Mutating an antibody Fv against a DUF3151 domain-containing protein

The target was a DUF3151 domain-containing protein from Corynebacterium.

Target sequence: MEFKDMMAPPPVQLPDDPAAGKDLLNDDTALTHPDSPSVWAARARRELDGGDVLVAYAYARTGYHRSLDRLRANGWKGWGPVPYSHEPNRGVLESIAMLALTSQAIGDNAEYDRCRQMLSDADPAAAEKLL

Starting Fv, with the heavy and light chains each numbered sequentially: VH: EVQLVQSGAEVKKPGASVKVSCKASGYISTSSKAYWVRQAPGQGLEWIGEIYPLSEVTNFNEKFKSRATLTVDTSTSTAYLELSSLRSEDTAVYYCARSKRNTYWGQGTLVTVSS VL: DIQMTQSPSSLSASVGDRVTITCKASQNVRFLVAWFQQKPGKAPKGLIRSTDILESGVPSRFSGSGSGTDFTLTISSLQPEDFATYYCQQNWSFPKTFGQGTKVEIK

The two are predicted to dock like this:
């Protein structure tokens, strides 16, 4: 057994977000592409900006779940880099960030800490930018 | 209807601190964040920072982070900005704001820093 | 910091004119731009959030548009009470920076 075989996984490079090129806030986009992390992250951000923190949290939770689906379907092993510089990854990172920010808004400090750490593990510069 | 009422004008010497209060009257959700903006005479608007009342987590403009403290007392629906090590360029009107569906603004508090 | 650059810095207009103010972000801010109106000696007043959502009680002559880096506030038929300074603000990343303002004056 060689320690090389236990090296960190390569950076995740997702295919295009299912809603790429679409108006992310349009209801029809969400209905057509409910598996898009970008759709739910955008809707969560709009609701948080408008002060509807529980609705924002629900959308962020949905985006987070769909993000895990995409990561696992594309080689993510539960850890390793998910670079923000790769544009198709951005909806995933933004969904994790929205779950952190909405958890903060509702006072769920444990969930905030978990999401912040997850985002930082994926891309520390993105965590600084998005939080 | 929500109204934000800020504490009165203050005159301070360089090096002192100031604490501005912002009390909400009427109903406002405890999840509504509070944020602070200032405006120097004849100048535009400058975002200082924000606080979420439930978590008490703050986010700051780095320009102010070492000198500014944001707090909230949810029992009195009052947010506070404290700014220390005052300089003459800190002379400004300081506004609090609370956002829900709409943005509610306090009337402003003039802080004058002079020798 | 994301810079928000407004154009023009000032303009003169008559009652009834269509007025257009633009705001350009130095980085992509998605749809997270708000617009504020401020009259001398008064607190700012929210007009628009999230690019194009009017705040409650704001007249329908105000509208917003844009995405990414380029945003516009339009007043379709200027009224006497609309002579003020207008600010854009981005809400995408900290600090939540404002534009430098656009003063709308009577011609």
């Amino acid at each position: 057994m060689e320690f090389k075989d236990m090296m960190a996984p390569p950076p995740v490079q997702l295919p295009d977000d299912p809603a790429a090129g679409k108006d992310l806030l349009n209801d029809d986009t969400a209905l057509t592409h409910p598996d898009s992390p970008s759709v739910w992250a955008a809707r969560a951000r709009r609701e948080l900006d408008g002060g509807d923190v529980l609705v924002a949290y629900a959308y962020a939770r949905t985006g987070y779940h769909r993000s895990l689906d995409r990561l696992r379907a594309n080689g993510w092993k539960g850890w390793g880099p998910v670079p923000y510089s790769h544009e198709p990854n951005r909806g995933v990172l933004e969904s994790i960030a929205m779950l952190a920010l909405t958890s903060q808004a509702i006072g769920d400090n444990a969930e905030y800490d978990r999401c912040r750490q997850m985002l930082s593990d994926a891309d520390p510069a993105a965590a600084e930018k998005l939080l | 209807e929500v109204q934000l009422v800020q504490s009165g004008a203050e005159v301070k010497k360089p090096g002192a601190s100031v604490k501005v209060s912002c009390k909400a009257s009427g109903y406002i959700s405890t999840s509504s964040k509070a944020y602070w903006v200032r405006q120097a005479p004849g100048q535009g608007l400058e975002w200082i920072g924000e606080i979420y009342p439930l978590s008490e987590v703050t986010n700051f403009n780095e320009k102010f982070k070492s000198r500014a403290t944001l707090t909230v007392d949810t029992s009195t629906s009052t947010a506070y900005l404290e700014l220390s090590s005052l300089r003459s360029e800190d002379t400004a009107v300081y506004y609090c704001a609370r956002s829900k569906r709409n943005t509610y603004w306090g009337q402003g508090t003039l802080v004058t820093v002079s020798s | 910091d994301i810079q928000m650059t407004q154009s023009p810095s000032s303009l003169s207009a008559s009652v009834g004119d269509r007025v257009t103010i633009t705001c350009k972000a130095s980085q992509n801010v998605r749809f997270l731009v708000a617009w504020f109106q401020q009259k001398p000696g008064k607190a700012p007043k929210g007009l628009i959030r999230s690019t194009d959502i009017l705040e409650s009680g704001v007249p329908s002559r105000f509208s917003g548009s844009g995405s990414g880096t380029d945003f516009t506030l339009t007043i379709s038929s200027l009224q006497p009470e609309d002579f003020a300074t207008y600010y854009c603000q981005q809400n995408w990343s900290f600090p939540k920076t404002f534009g430098q303002g656009t003063k709308v004056e009577i011609k």

Nothing here was tested at the bench, so every structure and every change in binding is a computed prediction.

Trial 1. Heavy R101D was likely a major setback. In the starting design, this CDR-H3 arginine formed a salt bridge with target D52, while its backbone hydrogen-bonded to the backbone of target G50. With aspartate there, the model could no longer place the Fv reliably. Reversing the charge presumably turned attraction to D52 into repulsion. The starting design remained the incumbent.

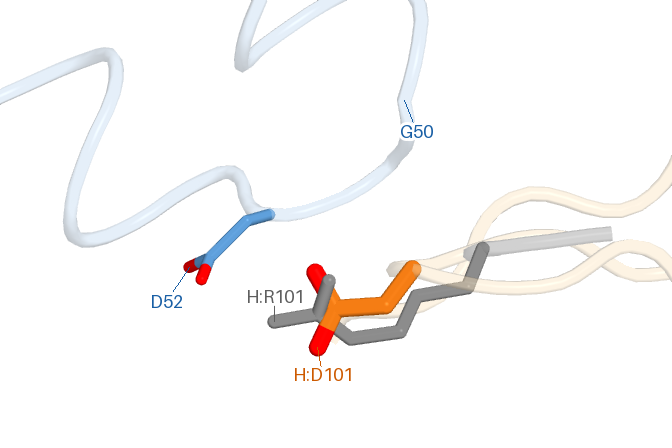
Heavy R101D beside target G50 and D52, with the old side chain in gray, the new one in orange and target residues in blue. The close-ups each come from a single predicted structure, whose polar contacts are dashed; the text counts only contacts that most of the models share.

Trial 2. Light N91E led to a large predicted loss of affinity. The asparagine, in CDR-L3, had only grazed target R45 and D49, and the glutamate variant gave no dependable binding geometry. The longer side chain may have lacked room, and a negative charge near D49 could have added to the cost. The incumbent stayed.

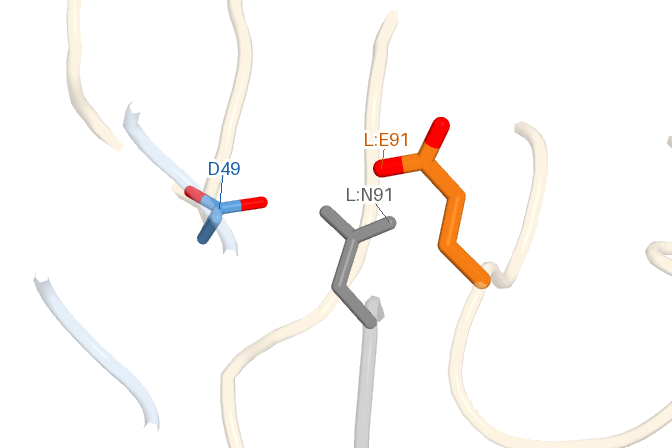
Light N91E, shown with target D49.

Trial 3. With heavy L54I in place, the binder appeared in the model to underperform the incumbent. The leucine, in CDR-H2, had rested against target I106, whereas the isoleucine variant's position on the target was uncertain. The two side chains are equally large and both hydrophobic, so shape was the likelier cause: isoleucine branches right beside the backbone. Leucine was retained.

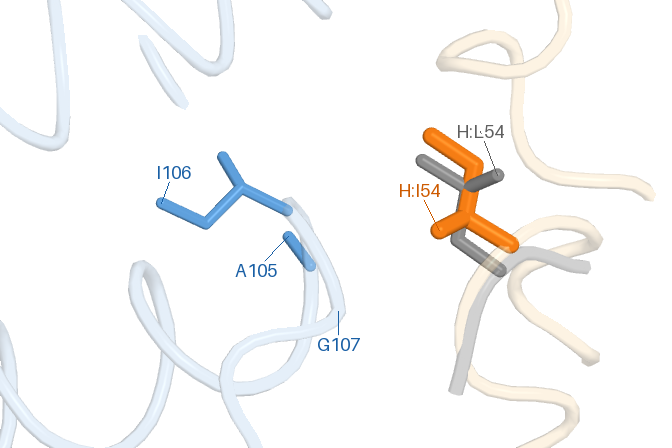
Heavy L54I, shown with target A105, I106 and G107.

Trial 4. The heavy L54A + light N91K variant was predicted to bind the target far worse. Heavy L54 had lain against target I106, and light N91 had brushed target R45 and D49, but no trustworthy complex emerged to show what replaced those contacts. Blame could not be assigned to either mutation alone. Still, a positive charge near D49 had not been enough to carry the pair, and both were dropped.

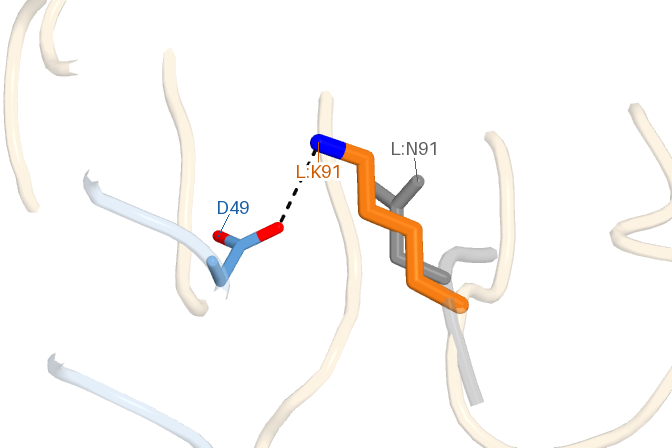
Light N91K, one of the two mutations, shown with target D49.

Trial 5. The binder was altered by light S93T, and its predicted grip on the target stayed about as it was. The CDR-L3 serine had no lasting contact, while the threonine leaned on target K129. Elsewhere, light S50 gained a backbone hydrogen bond with target D49, and light R30 came close to the like-charged target R90. These favorable and unfavorable changes may have cancelled, or may each have mattered little. The mutation was not kept.

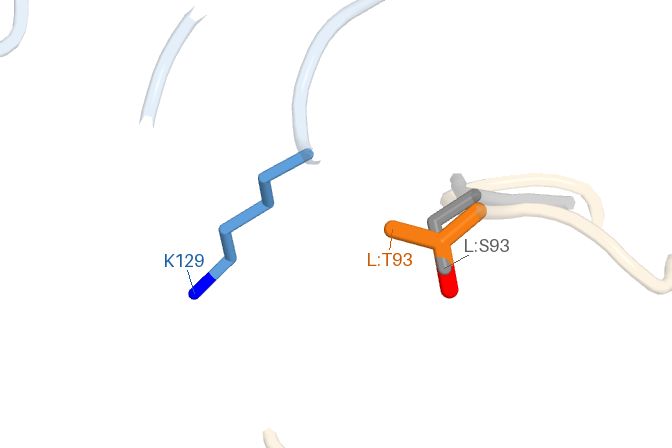
Light S93T, shown with target K129.

Trial 6. The heavy L54T variant was expected to bind less tightly than the incumbent. Once again, the leucine's contact with target I106 gave way to a complex that could not be modelled with assurance. Threonine is smaller and more polar than isoleucine, but it shares the branch next to the backbone. That suggested this spot in CDR-H2 disliked such branching, and the incumbent stood.

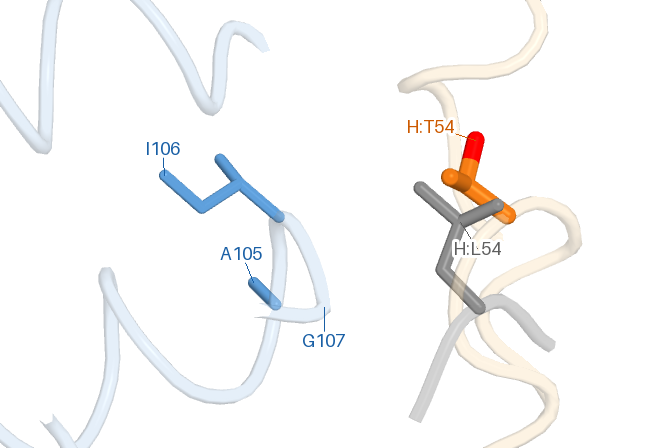
Heavy L54T, shown with target A105, I106 and G107.

Trial 7. Light N91Q was likely a severe setback. Glutamine kept the amide of the asparagine, which had skimmed target R45 and D49, and added just one methylene, yet the Fv no longer settled into a reliable position. Acidic, basic and neutral replacements had now all appeared in losing variants. All were longer than asparagine, which pointed to crowding more than charge. The mutation was discarded.

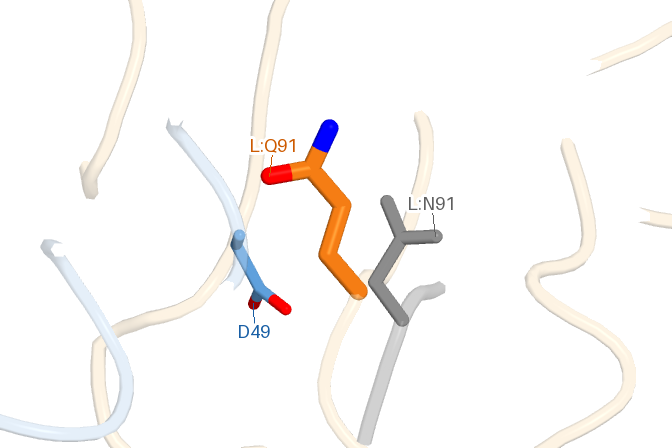
Light N91Q, shown with target D49.

Trial 8. Light N91S brought a predicted gain in affinity. Where asparagine had made only glancing contact with target R45 and D49, serine formed a hydrogen bond to D49. Heavy Y52 also picked up contact with target V53. A short hydroxyl side chain apparently reached the carboxylate without crowding it, which fitted the trouble with longer residues here. This variant became the incumbent.

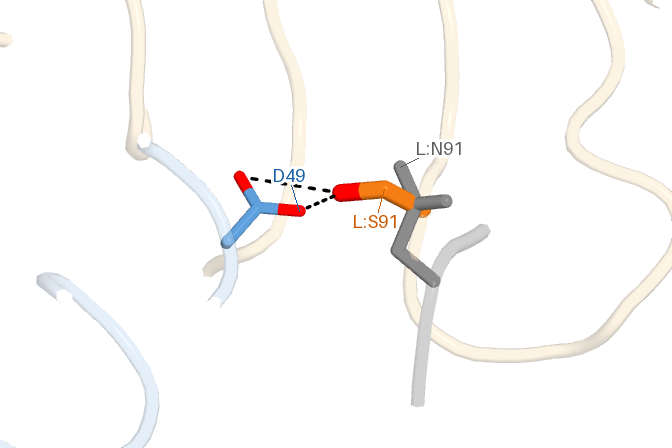
Light N91S, shown with target D49.

Trial 9. With light R30H in place, the binder appeared to match the incumbent in predicted binding. In the starting model, this CDR-L1 arginine had a hydrogen bond to target Y84 and a salt bridge with target E94, but in the incumbent it merely brushed Y84. Histidine made no persistent contact at all. Contacts that faded so readily were probably worth little, and the incumbent was unchanged.

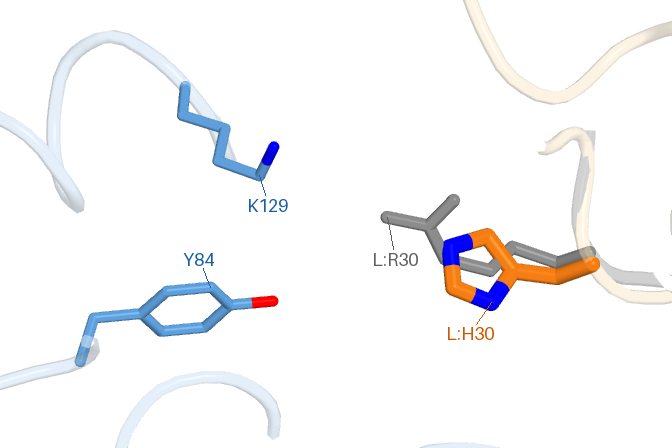
Light R30H, shown with target Y84 and K129.

Trial 10. The heavy S99Q variant probably bound the target better, according to the model. The CDR-H3 serine had hydrogen-bonded to the backbone of target G50, and the glutamine lay against that residue instead. Glycine has no side chain and leaves its backbone exposed, so a longer partner may have covered it more fully, although the contacts did not establish why this beat a hydrogen bond. Heavy S99Q joined light N91S in the incumbent.

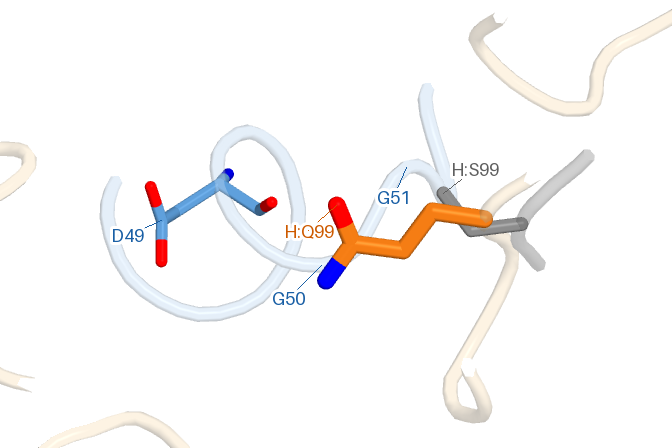
Heavy S99Q, shown with target D49, G50 and G51.

Trial 11. The binder was altered by heavy K33R + light F31S, and its predicted grip was greatly loosened. Heavy K33, in CDR-H1, had donated a hydrogen bond to the backbone of target D49. Light F31, in CDR-L1, had nestled against target L25, A42, R45 and R46. The double mutant had no well-defined placement. Serine could hardly replace an aromatic ring on that patch, and arginine's broad tip may not have fitted where lysine's did, but the two effects were not separated. Neither mutation was kept.

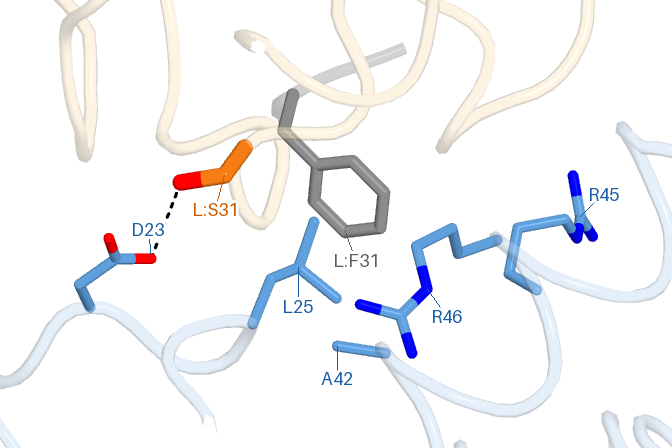
Light F31S, one of the two mutations, shown with target D23, L25, A42, R45 and R46.

Trial 12. The heavy L54A + light R30E variant was expected to bind more tightly than the incumbent. By now heavy L54 had no stable contact, and alanine lightly touched target A105 and I106. Light R30 was hydrogen-bonded to target Y84 but also sat near the positive target K129, whereas glutamate held no regular contact. Light L32 lost its contact with target R45, and light I53 its contact with target R46.

Relief of repulsion from K129 may have helped, as may a small, unbranched residue at heavy 54, but neither mutation was isolated. The result did suggest that light N91K had been the main problem in trial 4. Both mutations entered the incumbent.

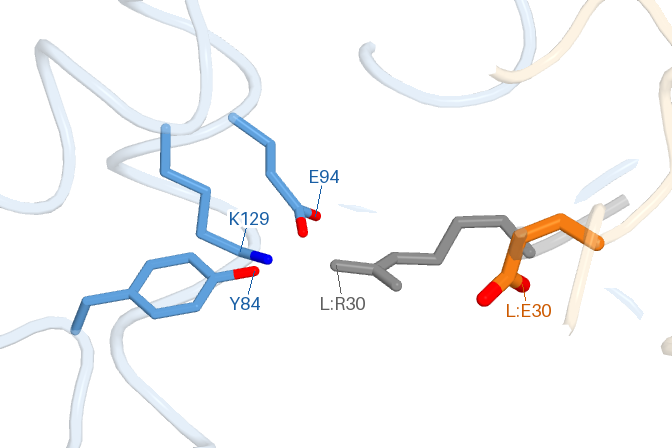
Light R30E, one of the two mutations, shown with target Y84, E94 and K129.

Trial 13. Heavy T103A was likely a setback. Neither threonine nor alanine at this CDR-H3 position made a sustained contact with the target, and the only change elsewhere was that light L32 regained target R45. The contacts did not explain the loss, though the threonine may have supported the shape of the loop. It was retained.

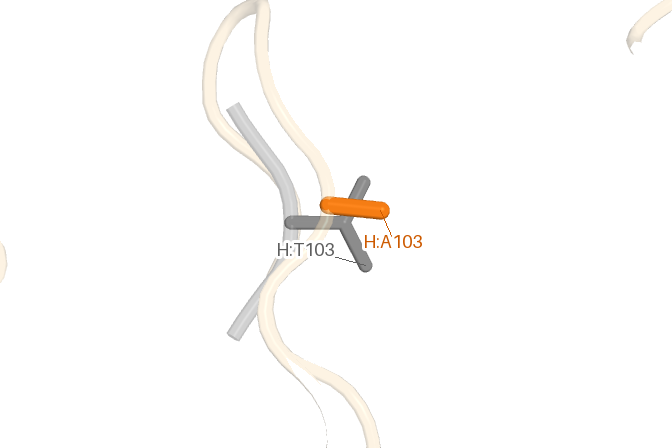
Heavy T103A, with no target residue near enough to be drawn.

Trial 14. Heavy E56G yielded a predicted affinity gain. This CDR-H2 position had no consistent target contact before or after. Elsewhere, however, heavy S31 came to rest on target L54, and heavy K33 gained a hydrogen bond to the backbone of target L48. The benefit therefore seemed indirect: glycine may have eased a turn in the loop, or removing a negative charge may have suited this acidic part of the target. The mutation was carried forward.

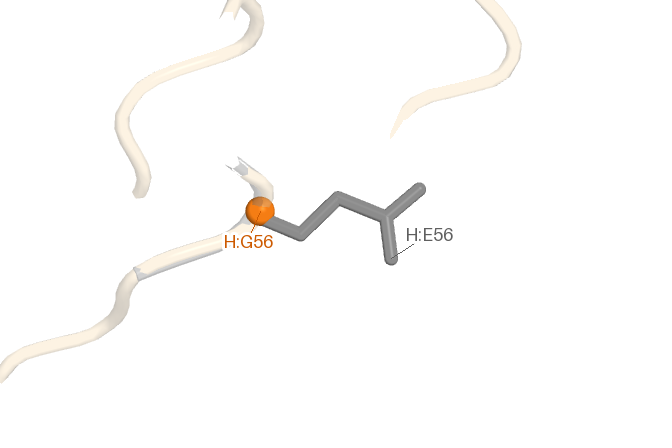
Heavy E56G, with no target residue near enough to be drawn.

Trial 15. With heavy S31V + light S91K in place, the binder appeared in the model to fall far short of the incumbent. At heavy 31, in CDR-H1, serine's contact with target L54 became a valine contact with target V53. At light 91, lysine pressed against target D49 and replaced serine's hydrogen bond with a salt bridge. Light R49 also gained contact with target G50.

Meanwhile, heavy K33 lost its hydrogen bonds to the backbone of target L48 and D49, along with its contact with target G51. The long new lysine may have displaced it, consistent with crowding at light 91, although the valine could have contributed. The new salt bridge did not make up for the losses, and the incumbent stayed.

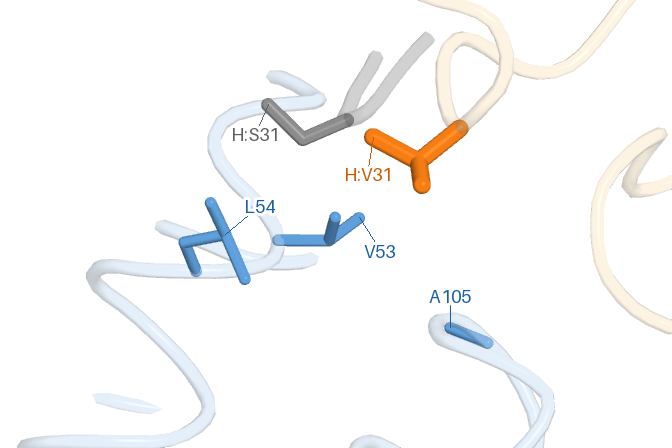
Heavy S31V, one of the two mutations, shown with target V53, L54 and A105.

The best design overall came from trial 14 and carried heavy L54A + E56G + S99Q and light R30E + N91S. It was predicted to bind far better than the starting Fv, with a confidently modelled interface.

Final sequence: VH: EVQLVQSGAEVKKPGASVKVSCKASGYISTSSKAYWVRQAPGQGLEWIGEIYPASGVTNFNEKFKSRATLTVDTSTSTAYLELSSLRSEDTAVYYCARQKRNTYWGQGTLVTVSS VL: DIQMTQSPSSLSASVGDRVTITCKASQNVEFLVAWFQQKPGKAPKGLIRSTDILESGVPSRFSGSGSGTDFTLTISSLQPEDFATYYCQQSWSFPKTFGQGTKVEIK

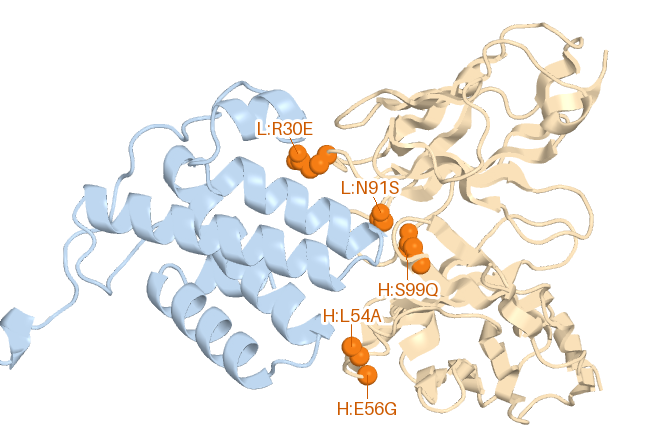
The final complex, with the target in pale blue, the binder in pale orange and the side chains that differ from the start as orange spheres.

The predictions favored a binder centered on the target's helix and loop from R45 to D52. Target D49 was met by a short hydroxyl at light 91 and a salt bridge from light K96. The backbone of target L48 and D49 accepted hydrogen bonds from heavy K33, target G50 was best covered by glutamine at heavy 99, and target D52 called for the positive charge of heavy R101.

Around that center, the favored design laid the aromatic light F31 across target L25, A42, R45 and R46, light W92 against target R45, and heavy Y52 against target L48, V53 and A105. Heavy S55 hydrogen-bonded to the backbone of target Q104 and A105. Of these residues, only F31 was mutated, and only in a pair, so their importance was inferred mainly from the structure. At the edges, the predictions favored glycine at heavy 56 and threonine at heavy 103, and accepted alanine at heavy 54 together with glutamate at light 30.

They disfavored an acid facing target D52, isoleucine or threonine at heavy 54, and any of the longer side chains tried at light 91, even one that offered a salt bridge.